The target is a DUF4783 domain-containing protein from Chitinophagaceae, and the sequence here may cover just one domain. Its binding site lies on β-strands, where aromatic side chains sit among charged and polar ones. The binder is a nanobody. Every structure and binding effect described here comes from computation, and none has been measured in a lab.

Target sequence: MKIRHIILPLALIFTLASFRYTYTIDEVVSAIKVGDASRMSKYFDNMVDITLKDRSYSYSRSQAEMILRDFFSNSGVKNFKVVHRGNSNESEYCVGSLATGSGEYRTTIFMRVRGDKKFLQELRFETSGN

Starting nanobody: QVQLQESGGGLVMTGGSLRLSCAVSGRTSSIEAVAWFRQAPGKEREFVSGMILKYDVTYSADSVKDRFTISRDKTKNTVYLQMNSLKPEDTAVYYCAAVEDVSLLGEPKKDDYGYWGQGTQVTVSS

Co-folded model of the target and the binder:
């Protein structure tokens, strides 16, 4: 019986997985960096609240993907830099800076737990004014 | 327009616990986040722990994240800081602060917060 040798490798894998705990918001951040609305849409809740500059609406998944695709394309996404982030057992958030050809947007991302998955519920893209 | 009132400070032995309260009153619907800061003698005011109210998302400074827990009671408009395993280094005046727009937070700095309480003293004796 070689259970002890199997346990040692499994414990190492489990430990590495614990050190590499990945919040779902990291996947959304990765997609924003390249302006990939389709990848972001995998994480949408049934309805997503989107603020673009000074207007806020609640969109279905497909509407939200279309709105973001048009926004990313028209603005010309260059990069996204995380400025601050936080989490709880039931939520994640991130504040970052979206650099585009049309300017910089202070970007806020909120995700909530539904069941055993985290879903994107709110996005804000606001001009970096003072 | 928004008022913050801290309470619950005092003298406690090393290893002990305290629970601070921050009562938030006035135009509370405009507040997006509440945080605790502290200032020890001869030091700058530093961020301790904060909460984004809409989603109950919390974050804490690394030095306290395994000992301090921020929470709130929505019905009383009160934010709490539970401080466990207290050390002499935790001795400080503790301040409650609030901000109206969470998108303004870069790293949590005192300048991001527009509303402040008067502070409550916490003293941890050996």

Residues are numbered sequentially along each chain, not by an antibody scheme. At the start, the nanobody's CDR2 loop lays I52, Y55, V57 and Y59 across a surface that includes target H84, Y93 and F110. Binder E32 in CDR1 and K54 in CDR2 form salt bridges with target R124 and E122, respectively, while CDR3 reaches target R106. Each candidate is built from, and compared with, the best design so far: the incumbent.

The first candidate, I52V in CDR2, is predicted to strengthen binding greatly. Valine packs against target Y93 and F110 just as isoleucine does, but with one carbon fewer. Nearby, binder V57 gains contact with target E92, and binder T58 gains a hydrogen bond to the backbone of target N87. The smaller side chain may let the loop settle more snugly. This becomes the incumbent.

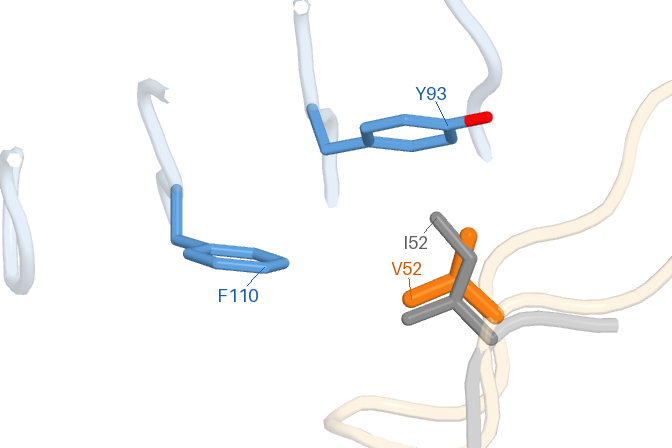
I52V beside target Y93 and F110, with the old side chain in gray, the new one in orange and target residues in blue. Here and below, any dashes link polar atoms that lie close in one sampled model; the description keeps to bonds found in a majority of the models.

T58V, also in CDR2, scores below the incumbent and is dropped. Valine resembles threonine in shape but has no hydroxyl, so the side-chain hydrogen bond to target N87 disappears while the backbone-to-backbone bond remains. That loss, along with binder V57's contact with target E92, plausibly explains the decline.

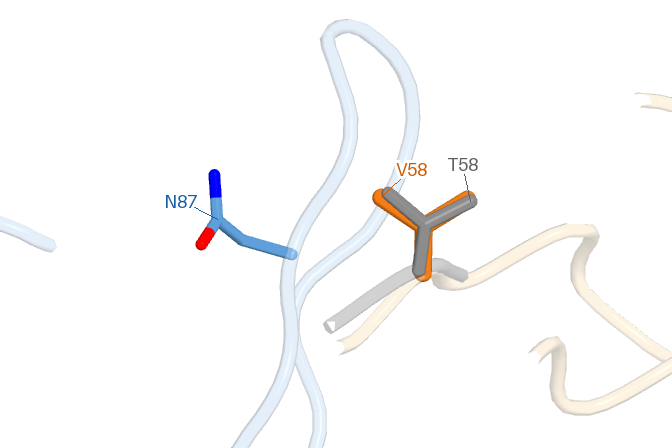
T58V next to target N87.

In CDR3, V102Y is predicted to be very harmful. The valine rests against target F110, and with tyrosine in its place no reliable arrangement of the complex emerges. The ring may be too bulky for this spot.

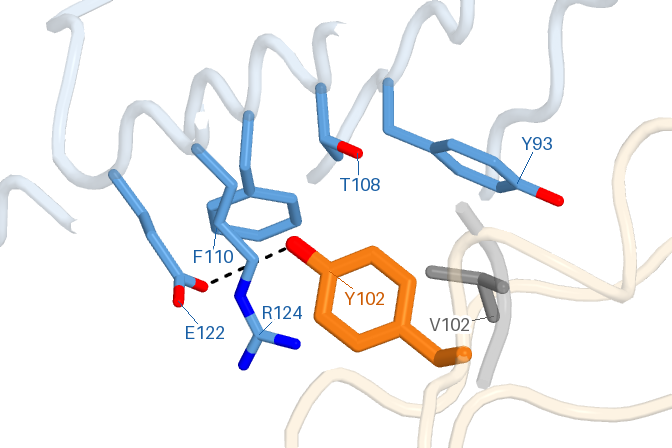
V102Y with target Y93, T108, F110, E122 and R124.

Y55H+T58I+G106S scores far below the incumbent. Histidine at binder position 55 keeps contact with target R112 and hydrogen-bonds to Q121, but loses the packing on F110 and the backbone bond to S91. Binder I58 lacks threonine's side-chain bond to target N87, while binder S106 preserves the backbone bond to target H84. The CDR2 losses look like the cause, though no mutation can be blamed individually.

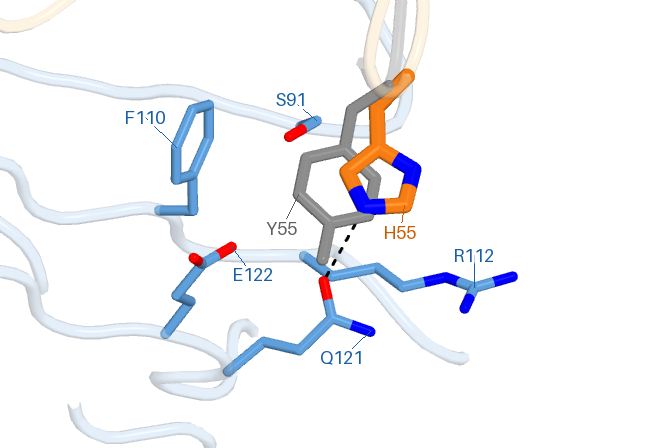
Y55H among target S91, F110, R112, Q121 and E122.

V57A+T58V+S103A is predicted to stabilize the complex, and all three mutations are carried forward. Binder A57 still touches target N87 and Y93 but gives up G86, S91 and E92, and binder V58 again keeps only its backbone bond. In CDR3, position 103 trades a hydrogen bond with target E126 for packing against target V95 and R106.

Elsewhere, binder K54 gains a backbone bond to target R112, binder V52 loses target F110, and binder L105 and G106 each lose a contact with target H84. With so much lost, the contacts do not readily explain the gain. Since T58V alone is unfavorable, one or both alanines probably compensate for it.

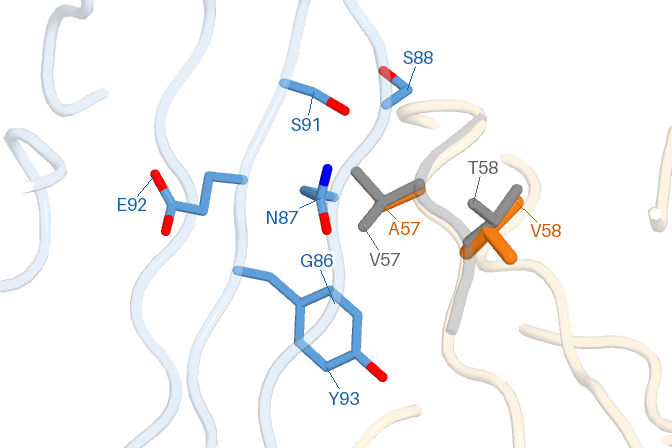
V57A and T58V alongside target G86, N87, S88, S91, E92 and Y93.

K54Y+A103W+L105N is predicted to destabilize the complex severely, leaving no dependable pose. In the incumbent, binder K54 pairs with target E122, binder A103 fits against target V95 and R106, and binder L105 makes a backbone bond to target H84. Removing the charge, inserting a large ring or making the leucine polar could each contribute.

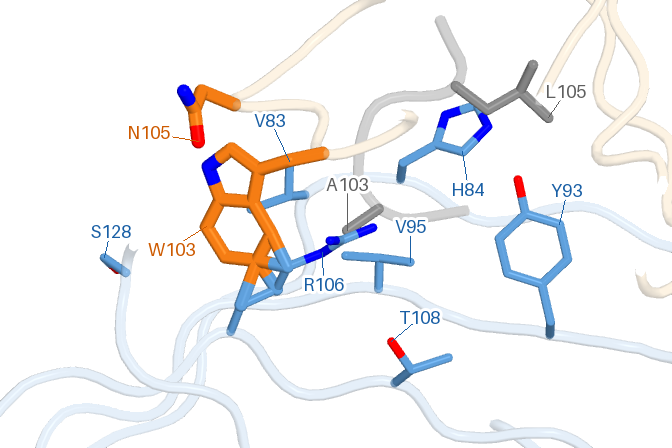
A103W and L105N with nearby target residues, including H84, Y93, V95 and R106.

E32L+V52S+Y55F scores far below the incumbent, and the nanobody cannot be placed with confidence. Leucine cannot reproduce binder E32's salt bridge to target R124, serine offers target Y93 less nonpolar surface, and phenylalanine lacks the hydroxyl that bonds to target E122. Which loss matters most is unresolved.

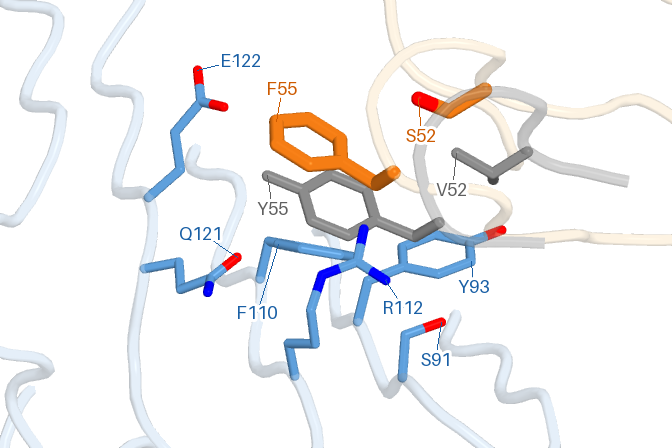
Y55F and V52S near target S91, Y93, F110, R112, Q121 and E122.

V102Y, now tried on the updated incumbent, is predicted to weaken binding. This time there is a pose to inspect: valine contacts target Y93 and F110, whereas tyrosine keeps Y93 and exchanges F110 for T108 and R124. Binder D101 gains a salt bridge to target R124, and binder Y55 a backbone bond to target S88. However, hydrogen bonds from binder K54 to target R112 and from binder Y55 to target E122 disappear. Both attempts suggest that compact valine suits this aromatic patch better.

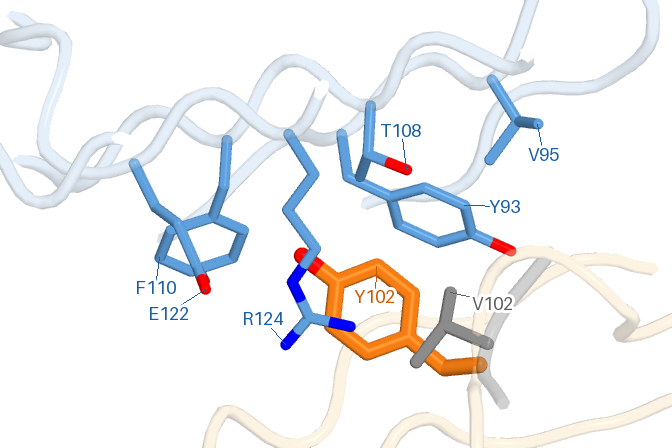
V102Y amid target Y93, V95, T108, F110, E122 and R124.

With L105Y in CDR3, binding is predicted to weaken sharply, and no trustworthy pose is found. The leucine's contact is a backbone hydrogen bond to target H84, which tyrosine could make in principle. Crowding is possible, but the contacts leave this result unexplained.

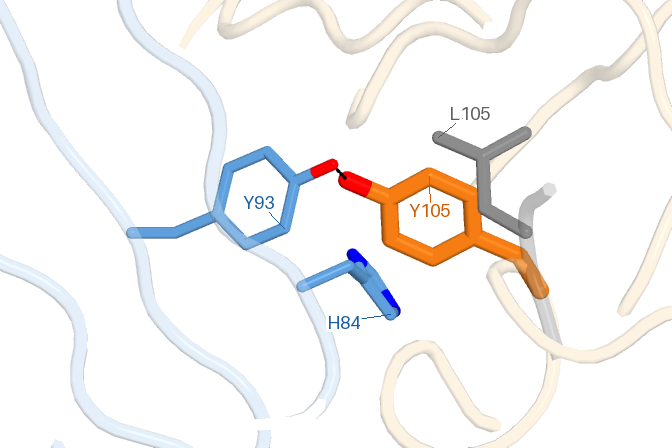
L105Y beside target H84 and Y93.

Y59V in CDR2 is predicted to be strongly harmful. Tyrosine lies against target H84 and R85, while valine only grazes those two, G86 and Y93. Binder Y55 also loses its packing on target R112, and binder K54 comes near the like charge of target R124. New CDR3 contacts with target R106 and H84 do not make up the difference. Valine is probably too short to replace the ring.

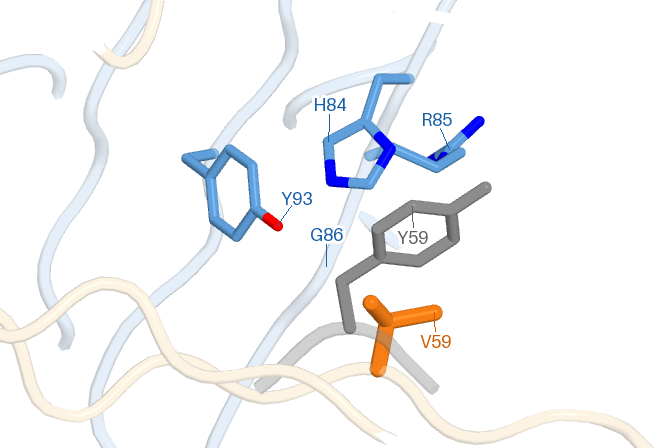
Y59V with target H84, R85, G86 and Y93.

P108N in CDR3 scores above the incumbent and replaces it. Proline has no consistent contact with the target, and asparagine merely brushes target H84. The larger changes are in CDR2: binder V52 regains target F110, and binder K54 packs against target F110 and E122, although the K54 bond to target R112 and the binder Y55 bond to target E122 are lost. Removing proline's backbone constraint may help indirectly by letting the loops reseat.

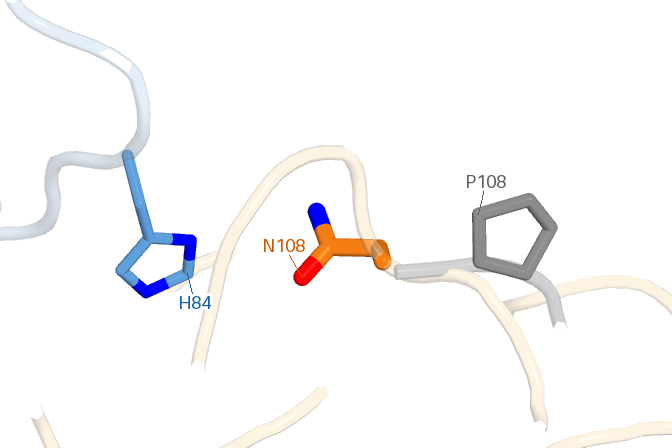
P108N near target H84, with the old binder laid onto the new pose.

E100P, in the same loop, is predicted to destabilize the complex. Neither residue holds a lasting contact with the target, yet the packing that binder V52 and K54 have just gained disappears. Proline may alter the shape of CDR3 enough to shift how the neighboring loop sits.

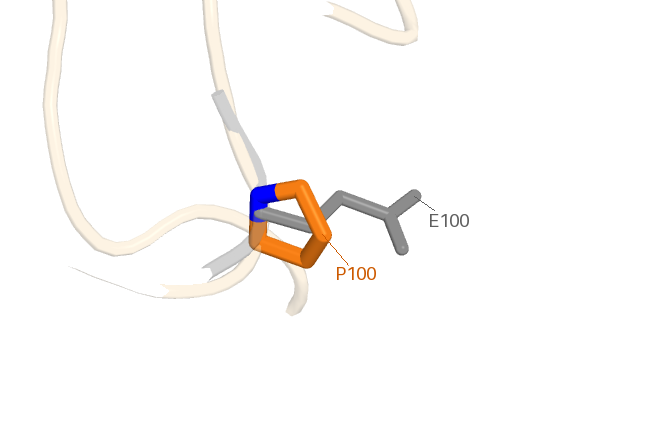
E100P, with no target residue close enough to be drawn.

Back in CDR2, Y55S is predicted to weaken binding substantially. Tyrosine packs against target S91, F110 and R112 and hydrogen-bonds to Q121, while serine is left with backbone bonds to target S88 and S91. Binder V52 also loses target F110, and binder K54 loses its packing on target E122 and approaches the positive R124. The ring appears to support this whole corner of the interface.

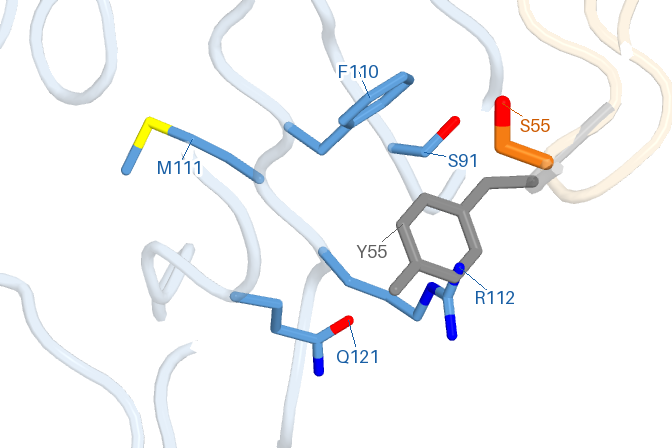
Y55S among target S91, F110, M111, R112 and Q121.

K54I+Y59W+A103V scores far below the incumbent and yields no convincing pose. It removes the lysine that pairs with target E122 and enlarges the side chains facing target H84 and R106. Both candidates that replace binder K54 fare badly, which hints that its charge matters, but both also add bulk at binder position 103.

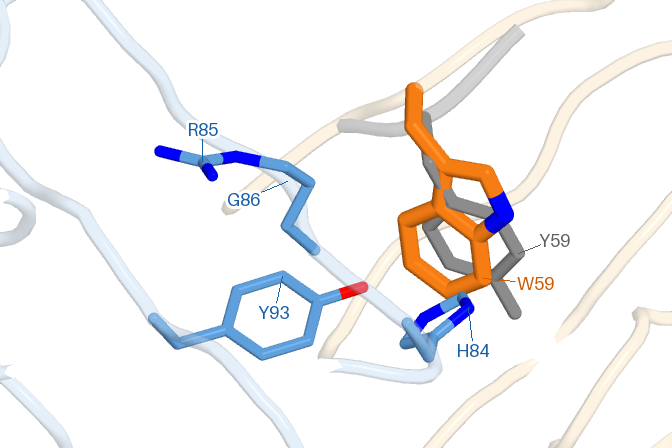
Y59W near target H84, R85, G86 and Y93, with the variant laid onto the earlier design's pose.

E32G+Y59N+A103S is predicted to be highly harmful. Glycine forfeits the salt bridge to target R124, and asparagine contacts target R85 instead of H84. Serine keeps the backbone bond to target R106 but swaps packing there for a hydrogen bond to target E126. Binder V102 also loses target Y93 and F110, and binder K54 stops packing on target E122, so the damage seems to be spread across all three loops.

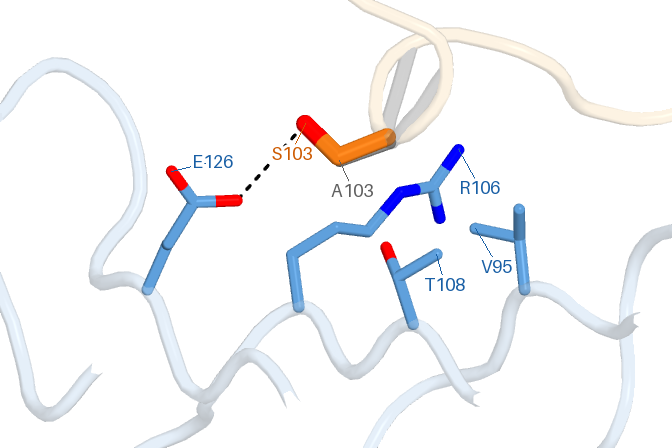
A103S with target V95, R106, T108 and E126.

The best design overall carries I52V+V57A+T58V+S103A+P108N. It scores far above the starting nanobody, and its interface is predicted with confidence.

Final nanobody: QVQLQESGGGLVMTGGSLRLSCAVSGRTSSIEAVAWFRQAPGKEREFVSGMVLKYDAVYSADSVKDRFTISRDKTKNTVYLQMNSLKPEDTAVYYCAAVEDVALLGENKKDDYGYWGQGTQVTVSS

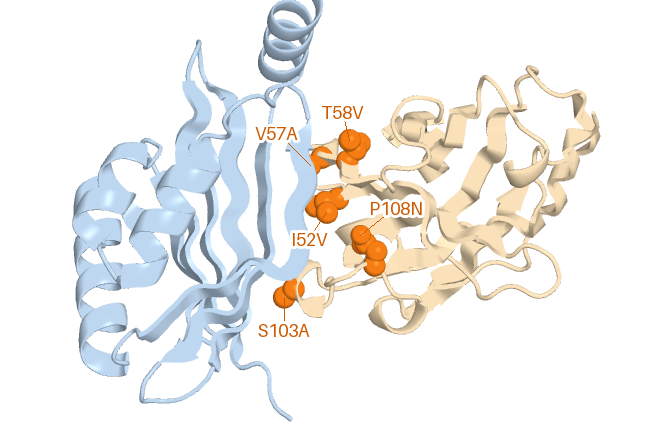
The whole final complex, with the target in pale blue, the binder in pale orange and the side chains that differ from the start as orange spheres.

For this target, the predictions favor compact nonpolar side chains against the aromatic pair Y93 and F110, supplied by valines at binder positions 52 and 102. They favor tyrosines on either side, with binder Y55 over target F110 and R112 and binder Y59 against target H84. Complementary charges, binder E32 for target R124 and binder K54 for target E122, look worth keeping, although they are only ever changed alongside other residues. The same caution applies to the alanines at binder positions 57 and 103. Backbone hydrogen bonds complete the interface, linking binder V58 to target N87 and CDR3 to target H84 and R106.

The predictions argue against tyrosine at binder positions 102 and 105, against shrinking the rings at 55 and 59, and against proline at 100 and 108, where a residue with little or no target contact still seems to influence how the rest of the nanobody fits.